Side chains at the interface of a minibinder and the SurA PpiC domain

The surface covered by this binder lay on the PpiC domain of the chaperone SurA from Vibrio parahaemolyticus serotype O3:K6. It combined loop prolines, methionines and aromatic rings with charged side chains and exposed backbone. None of the binders was made or assayed, so structures and outcomes alike are predictions.

Target sequence: TVQYKIGHIQLRFTDGQDKSEVEAQAKALVKKLNDGADFTEMAYTYSKGPKALQGGDWGWMRKEEMPTIFADQIKMQNKGSIIGPFRSGVGFHILKIED

Starting binder, 86 residues: MTYEEILELFEKSRSSAKDALRLHQIILAFAKERGFSGEDLERAENFAMYVGFHGMDRDSGAPEAEIQRFFNLAEEALEGFKKAVN

Folding the sequences together gives this model.
């Protein structure tokens, strides 16, 4: 059974905020992360998702232990990758797969 | 928010992604305010995580069986949260 160590950032839509602005913010954050920014610090700073106060660290998980929207992304990516941004009804998501 | 209010919101979250995602944040704030640490904090974080997973699945329109699976995991984690509070 394969497990993945998952980091997660959620940028949530807020009332009065243009959703395209949140999308631009998410894309900029992915670029910063690909350029070497600290994922834990970015999650602590920006994320409204699970474990945000612990740097977005979901720990070691099998795919069936996480929502399908995230599990489907992992099948397409190698370890060490930043995945995203991808949209849901509540905002944009970014994943990091750690070894 | 009080422990009882968390329990009430949890039941409402069964059919409300918005309530589930709001509850996720409330559980973490409750644990921080009460000074949870160690195993108690882990129990609260696990409960919040599955509440959040259920909320995101419901928000994204995942298959109903999967949505229900995460709500059931949240119900199981709630028992650990109750131990952390009491």
């Amino acid at each position: 059974t394969v497990q993945y160590k998952i980091g997660h950032i959620q940028l949530r839509f807020t009332d009065g905020q243009d959703k395209s602005e949140v999308e631009a913010q998410a894309k900029a954050l992915v670029k910063k992360l690909n350029d070497g920014a600290d994922f834990t610090e970015m999650a602590y700073t920006y994320s409204k998702g699970p474990k945000a106060l612990q740097g977005g660290d979901w720990g070691w998980m099998r795919k069936e232990e996480m929502p399908t929207i995230f599990a489907d992304q992992i099948k397409m990516q190698n370890k060490g990758s930043i995945i995203g941004p991808f949209r849901s009804g509540v905002g944009f998501h970014i994943l990091k797969i750690e070894d | 928010m009080t422990y009882e209010e968390i329990l009430e919101l949890f039941e409402k979250s069964r059919s409300s992604a918005k309530d589930a995602l709001r509850l996720h944040q409330i559980i973490l704030a409750f644990a921080k305010e009460r000074g949870f640490s160690g195993e108690d904090l882990e129990r609260a974080e696990n409960f919040a995580m599955y509440v959040g997973f259920h909320g995101m699945d419901r928000d994204s329109g995942a298959p109903e069986a999967e949505i229900q699976r995460f709500f059931n995991l949240a119900e199981e984690a709630l028992e650990g949260f109750k131990k952390a509070v009491n």

The binder met the target with helices 2, 3 and 4. Each trial mutated the parent sequence, meaning the best design up to that point, and was compared with it. Residues belong to the binder unless identified as the target's.

1. D59E was expected to improve binding greatly. On helix 3, both acids hydrogen-bonded to the backbone of target G89. On helix 2, H24 gained a hydrogen bond to target Q10, and Q25 to the backbone of target V90. The longer glutamate may have let this pose settle more comfortably against the loop. D59E was carried forward.

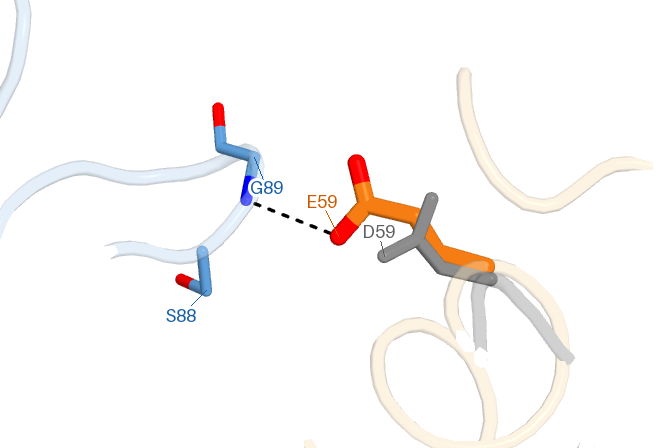
D59E near target S88 and G89, with the old side chain gray, the new one orange and target residues blue. The close-ups each come from a single predicted structure, whose polar contacts are dashed; the text counts only contacts that most of the models share.

2. The computed binding call for H24T/D57F was a large loss. H24 had hydrogen-bonded to target Q10 and touched target P50, while D57 had met target P67 and the backbone of target T68. The variant could not be placed reliably. Losing either polar contact could have mattered, but the pair left the cause unresolved.

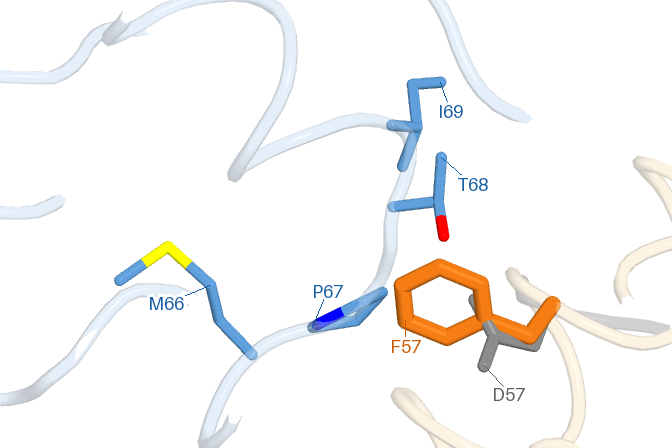
D57F beside target M66, P67, T68 and I69.

3. Modelled in the parent sequence, L41S/E66Q seemed highly unfavorable to binding. L41 had only grazed target L53, whereas E66 on helix 4 had hydrogen-bonded to the side chain and backbone of target T68. No dependable pose emerged. A neutral amide may accept those bonds less well than a carboxylate, though serine could also have destabilized helix 3.

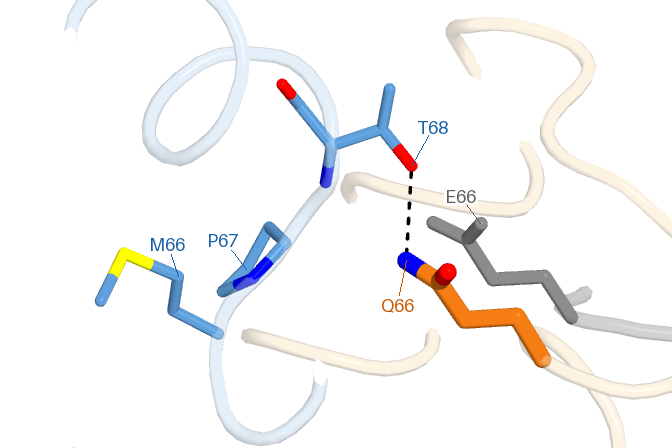
E66Q with target M66, P67 and T68.

4. Given M49R, the variant was expected to fall far short of the parent sequence in binding. M49 on helix 3 had rested against target P50, K51 and W58, and arginine left the binding mode uncertain. In this setting, a positive charge close to target K51 may have been poorly tolerated.

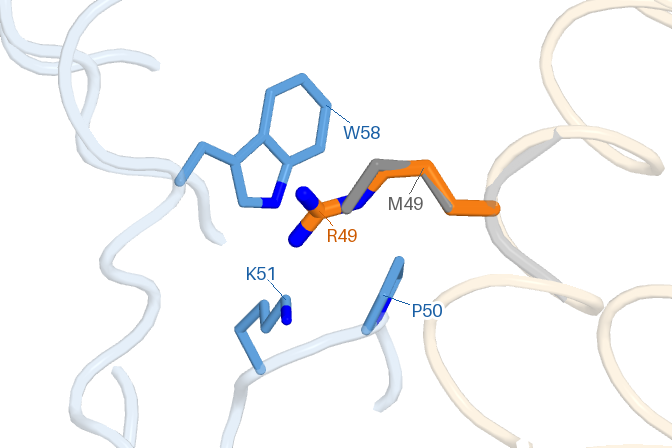
M49R near target P50, K51 and W58.

5. Modelling Y50F/F70Y suggested much poorer binding. Y50 had made no lasting contact, while binder F70 on helix 4 had lain against target E65, M66 and P67. The variant found no convincing placement. Burying a new hydroxyl at position 70 may have been costly, although that change was not isolated.

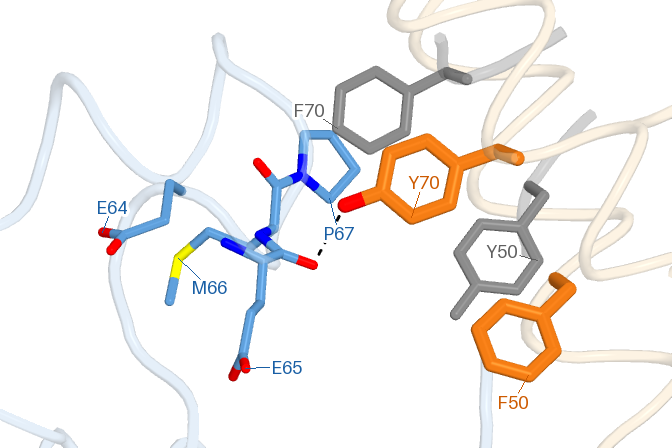
Y50F and F70Y with target E64, E65, M66 and P67.

6. F53V was expected to weaken binding severely. The ring of F53, on helix 3, had covered target W58, M66 and P67, and without it no trustworthy complex emerged. Valine was probably too short to span this hydrophobic patch, and its branched shape also suits helices poorly.

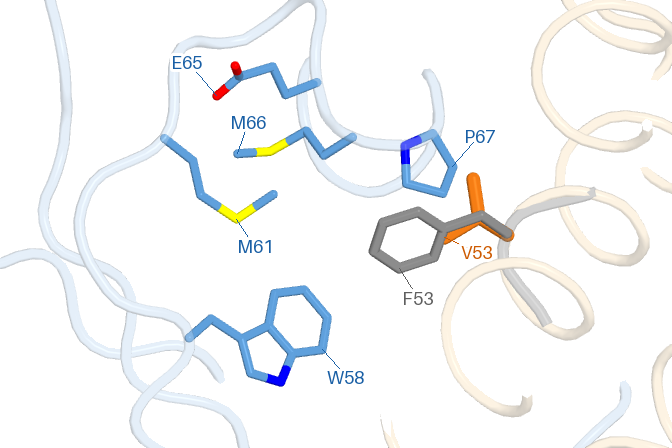
F53V facing target W58, M61, M66 and P67.

7. For Q25N, the binding prediction was a large loss. Q25 had leaned on target R12 and V90 and hydrogen-bonded to the latter's backbone. Asparagine bonded to target R12 instead, and H24 lost its bond to target Q10. Being one methylene shorter apparently kept the amide from reaching the loop backbone.

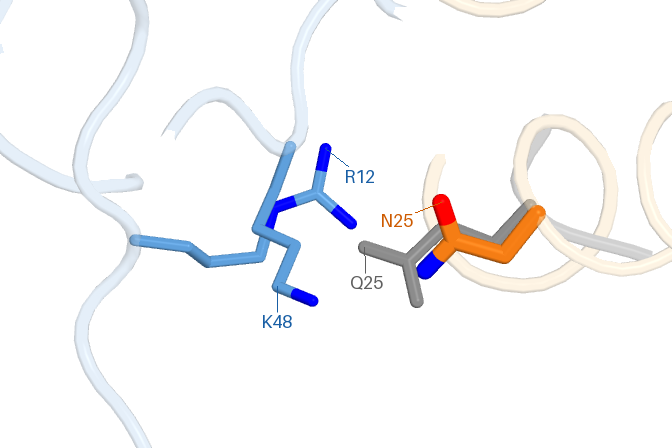
Q25N with target R12 and K48.

8. In the parent sequence, Y3L/Q25N appeared very unfavorable to predicted binding. Neither residue at position 3, on helix 1, engaged the target consistently. N25 again traded the glutamine's contacts for a hydrogen bond to target R12. Since Q25N alone had fared badly, it probably sufficed to explain this result.

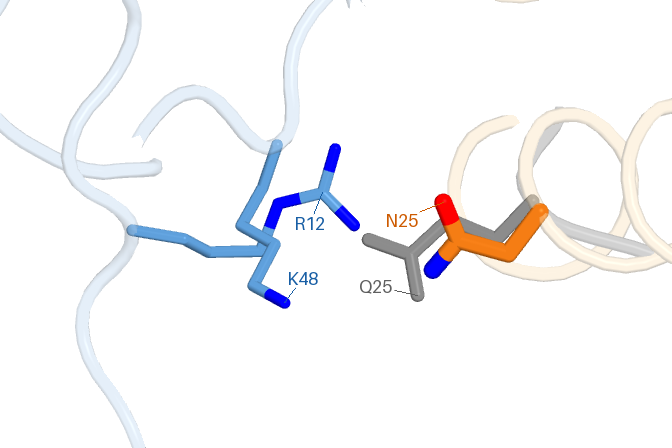
Q25N in the double mutant, near target R12 and K48.

9. With Q25R/R58K, the variant was expected to bind far less well than the parent sequence. R58 had lacked a stable target partner, whereas Q25 had sat against target R12 and V90. No pose could be assigned with confidence. Repulsion between the new arginine and target R12 was a plausible, unproven cause.

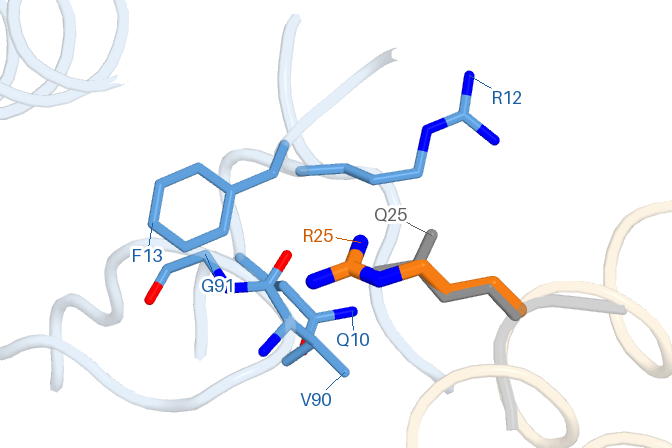
Q25R among target Q10, R12 and V90.

10. Calculations on M49Y pointed to much poorer binding. Methionine had fitted against target P50, K51 and W58, and tyrosine gave no settled arrangement. A rigid ring may have been unable to follow a contour that the flexible chain accommodated.

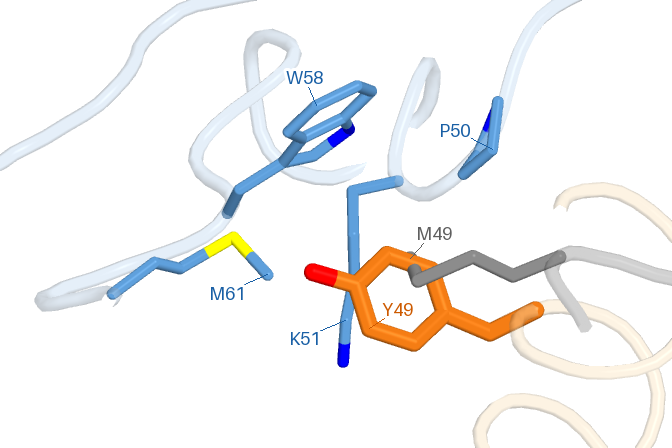
M49Y beside target P50, K51, W58 and M61.

11. E45L/D57I was expected to weaken binding sharply. On helix 3, L45 touched target K51 and Q54, and I57 stayed against target P67, but the acids' hydrogen bonds to the backbone of target K51 and T68 disappeared. The binder shifted, and H24 left target Q10 and P50. The nonpolar contacts apparently did not repay these losses.

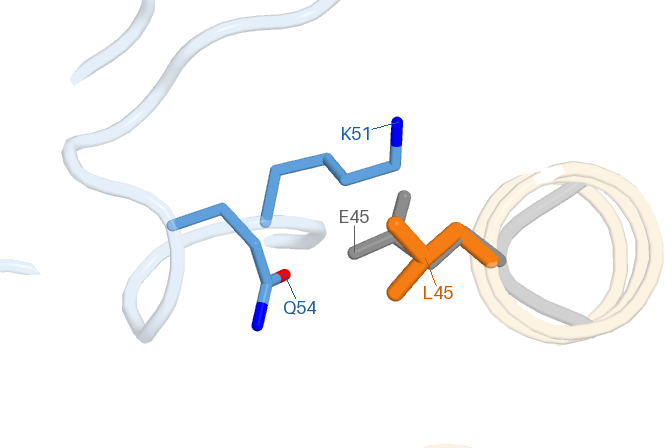
E45L next to target K51 and Q54.

12. The computed binding call for S60D/F70L was a gain. S60 had had no regular partner, whereas D60 hydrogen-bonded to the backbone of target G89. L70 kept the ring's contacts with target M66 and P67 but not target E65. Elsewhere, Y50 reached target M61 and M56 reached target V90, while H24 and Q25 lost hydrogen bonds. An added anchor on the loop may have helped, but neither mutation was tried alone. Both entered the parent sequence.

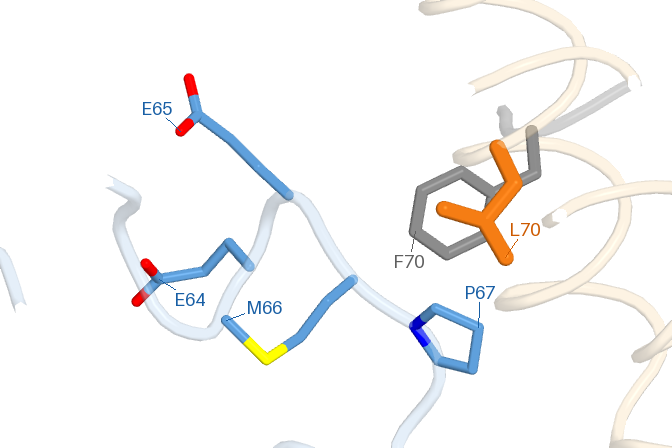
F70L alongside target E65, M66 and P67.

13. Once modelled in the new parent sequence, L21I/M56V seemed strongly unfavorable to binding. Position 21 on helix 2 touched target V90 with either side chain. M56 on helix 3 had reached target P67, F70 and V90, but valine retained only the last. Loss of methionine's long nonpolar reach was the likelier explanation.

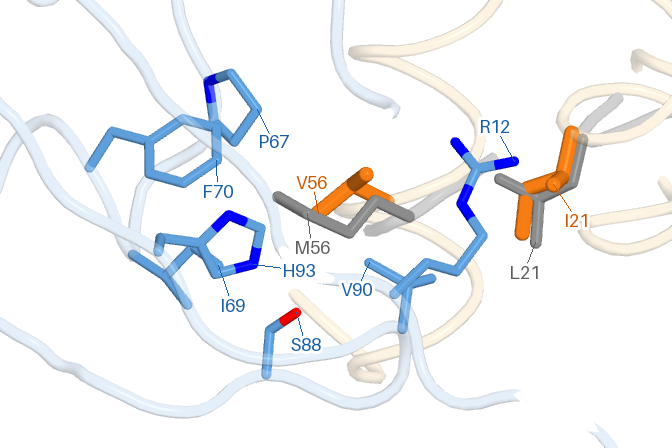
L21I and M56V with target P67, F70 and V90.

14. Given Y50N, the variant was expected to trail the parent sequence badly in binding. Y50 on helix 3 had by then lain against target M61 and E65, and asparagine held neither. This position probably needed a broad packing surface that a small amide could not supply.

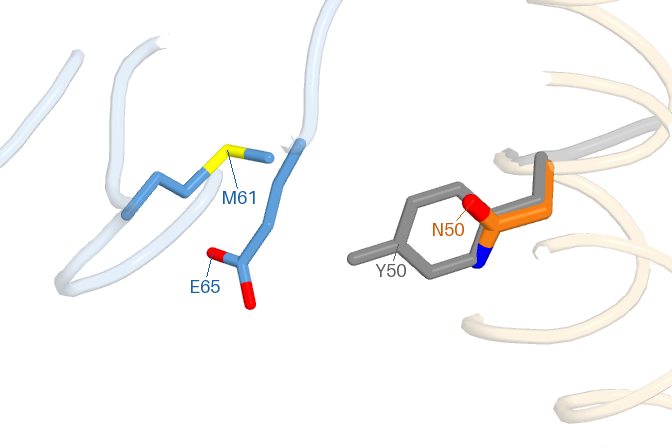
Y50N near target M61 and E65.

15. Modelling M49R/Y50F suggested better binding. R49 gave up methionine's contacts with target P50 and K51, kept target W58 and M61, and hydrogen-bonded to the backbone of target W58 and W60. F50 retained target E65 but left target M61. The binder moved, bringing H24 onto target K51 and W58, and Q25 to the backbone of target P50. M49R had fared badly in trial 4, so arginine's ability to reach backbone carbonyls seemingly depended on Y50F, the intervening S60D/F70L, or both. The pair was carried forward.

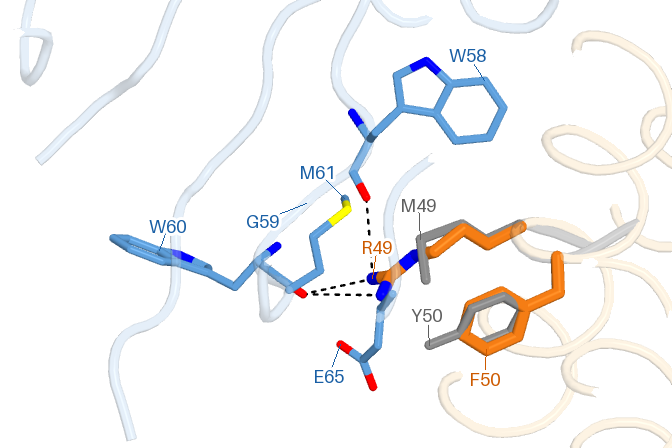
M49R and Y50F beside target W58, W60, M61 and E65.

16. R49W/L73H was expected to weaken binding greatly. R49 had bonded along the target strand, while L73 on helix 4 had only brushed target E64 and E65. The variant's placement was unresolved. Tryptophan probably could not reproduce arginine's hydrogen bonds, and its bulk recalled M49Y, though L73H may have contributed.

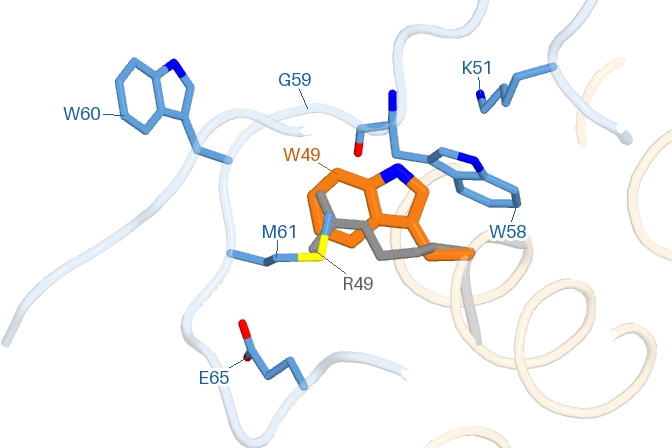
R49W near target W58, G59, W60 and M61.

17. The binding prediction for D57W/E59D was a gain. D57 had scarcely reached target P67, whereas W57 nestled among target P67, I69, F70, S88 and H93. D59 kept the glutamate's salt bridge to target R12 but lost contact with target V90. D60 gained contacts with target G89 and V90 while losing a bond to target H93. Filling a largely nonpolar site with an indole plausibly drove the gain, although the mutations were not separated. Both were kept.

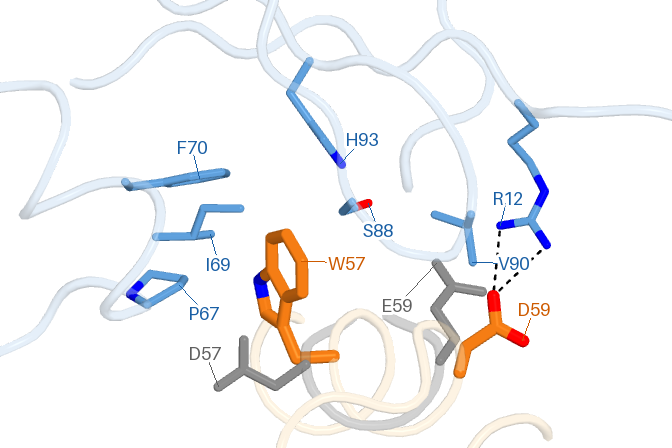
D57W and E59D with target R12, P67, I69, F70 and H93.

18. Carrying F50I/E66Q, the variant was expected to fall far below the parent sequence in binding. F50 had lain against target E65, and E66 had hydrogen-bonded to target T68. No reliable complex was obtained. The echo of trial 3 cast suspicion on E66Q, but removing the ring at position 50 had also been costly in trial 14.

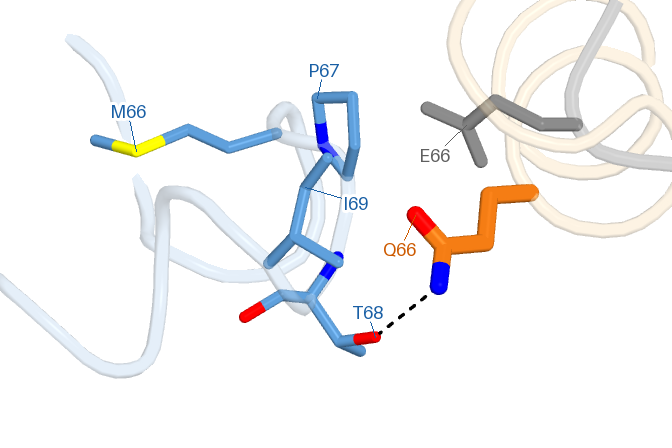
E66Q beside target P67, T68 and I69.

19. Calculations on H24E/D60M suggested far poorer binding. H24 had packed against target K51 and W58, whereas glutamate only skimmed the lysine. D60 had hydrogen-bonded to target S88, G89 and V90, while M60 sat against target P50, W58 and F70 in a displaced pose. Losing the polar anchor, the histidine's packing, or both may have unseated the binder.

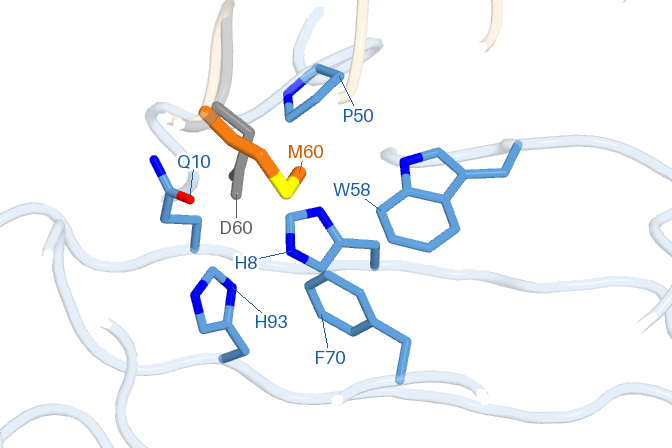
D60M among target P50, W58, F70 and H93.

The best design overall came from trial 17 and was predicted to bind far better than the start. It carried M49R/Y50F/D57W/S60D/F70L, with position 59 returned to aspartate.

Final binder: MTYEEILELFEKSRSSAKDALRLHQIILAFAKERGFSGEDLERAENFARFVGFHGMWRDDGAPEAEIQRLFNLAEEALEGFKKAVN

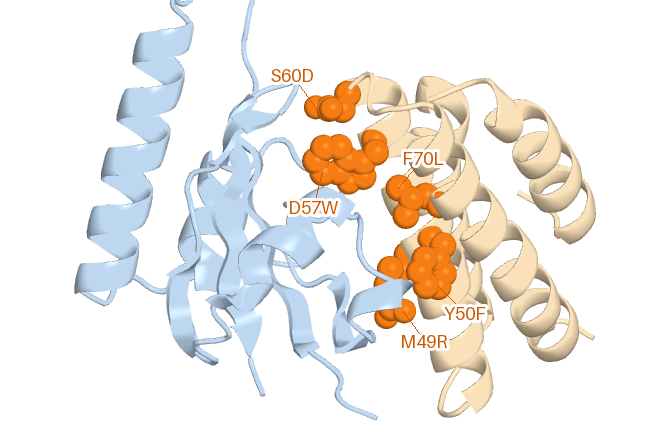
The final complex, with the target pale blue, the binder pale orange and side chains that differ from the start as orange spheres.

For this target, the predictions favored an interface centered on binder helix 3, with large side chains over the nonpolar surface: F53 on target W58, M61 and P67, a long M56, and W57 among target P67, I69 and F70. An aromatic ring suited position 50. Position 49 did best with a flexible chain, either methionine or, in the later background with F50, arginine bonded to the target strand.

Around that core, the predictions favored well-placed polar groups: an acid at 59 paired with target R12, D60 on target S88 and the adjoining loop, E66 on target T68, and H24 and Q25 on helix 2. The preferred length of the acid at 59 may have depended on its neighbors. The changes most clearly worth avoiding were shorter side chains at 25, 50 and 53 and a ring at 49. Shortening M56 or removing the charge at 60 or 66 was also disfavored, though only on the evidence of paired mutations.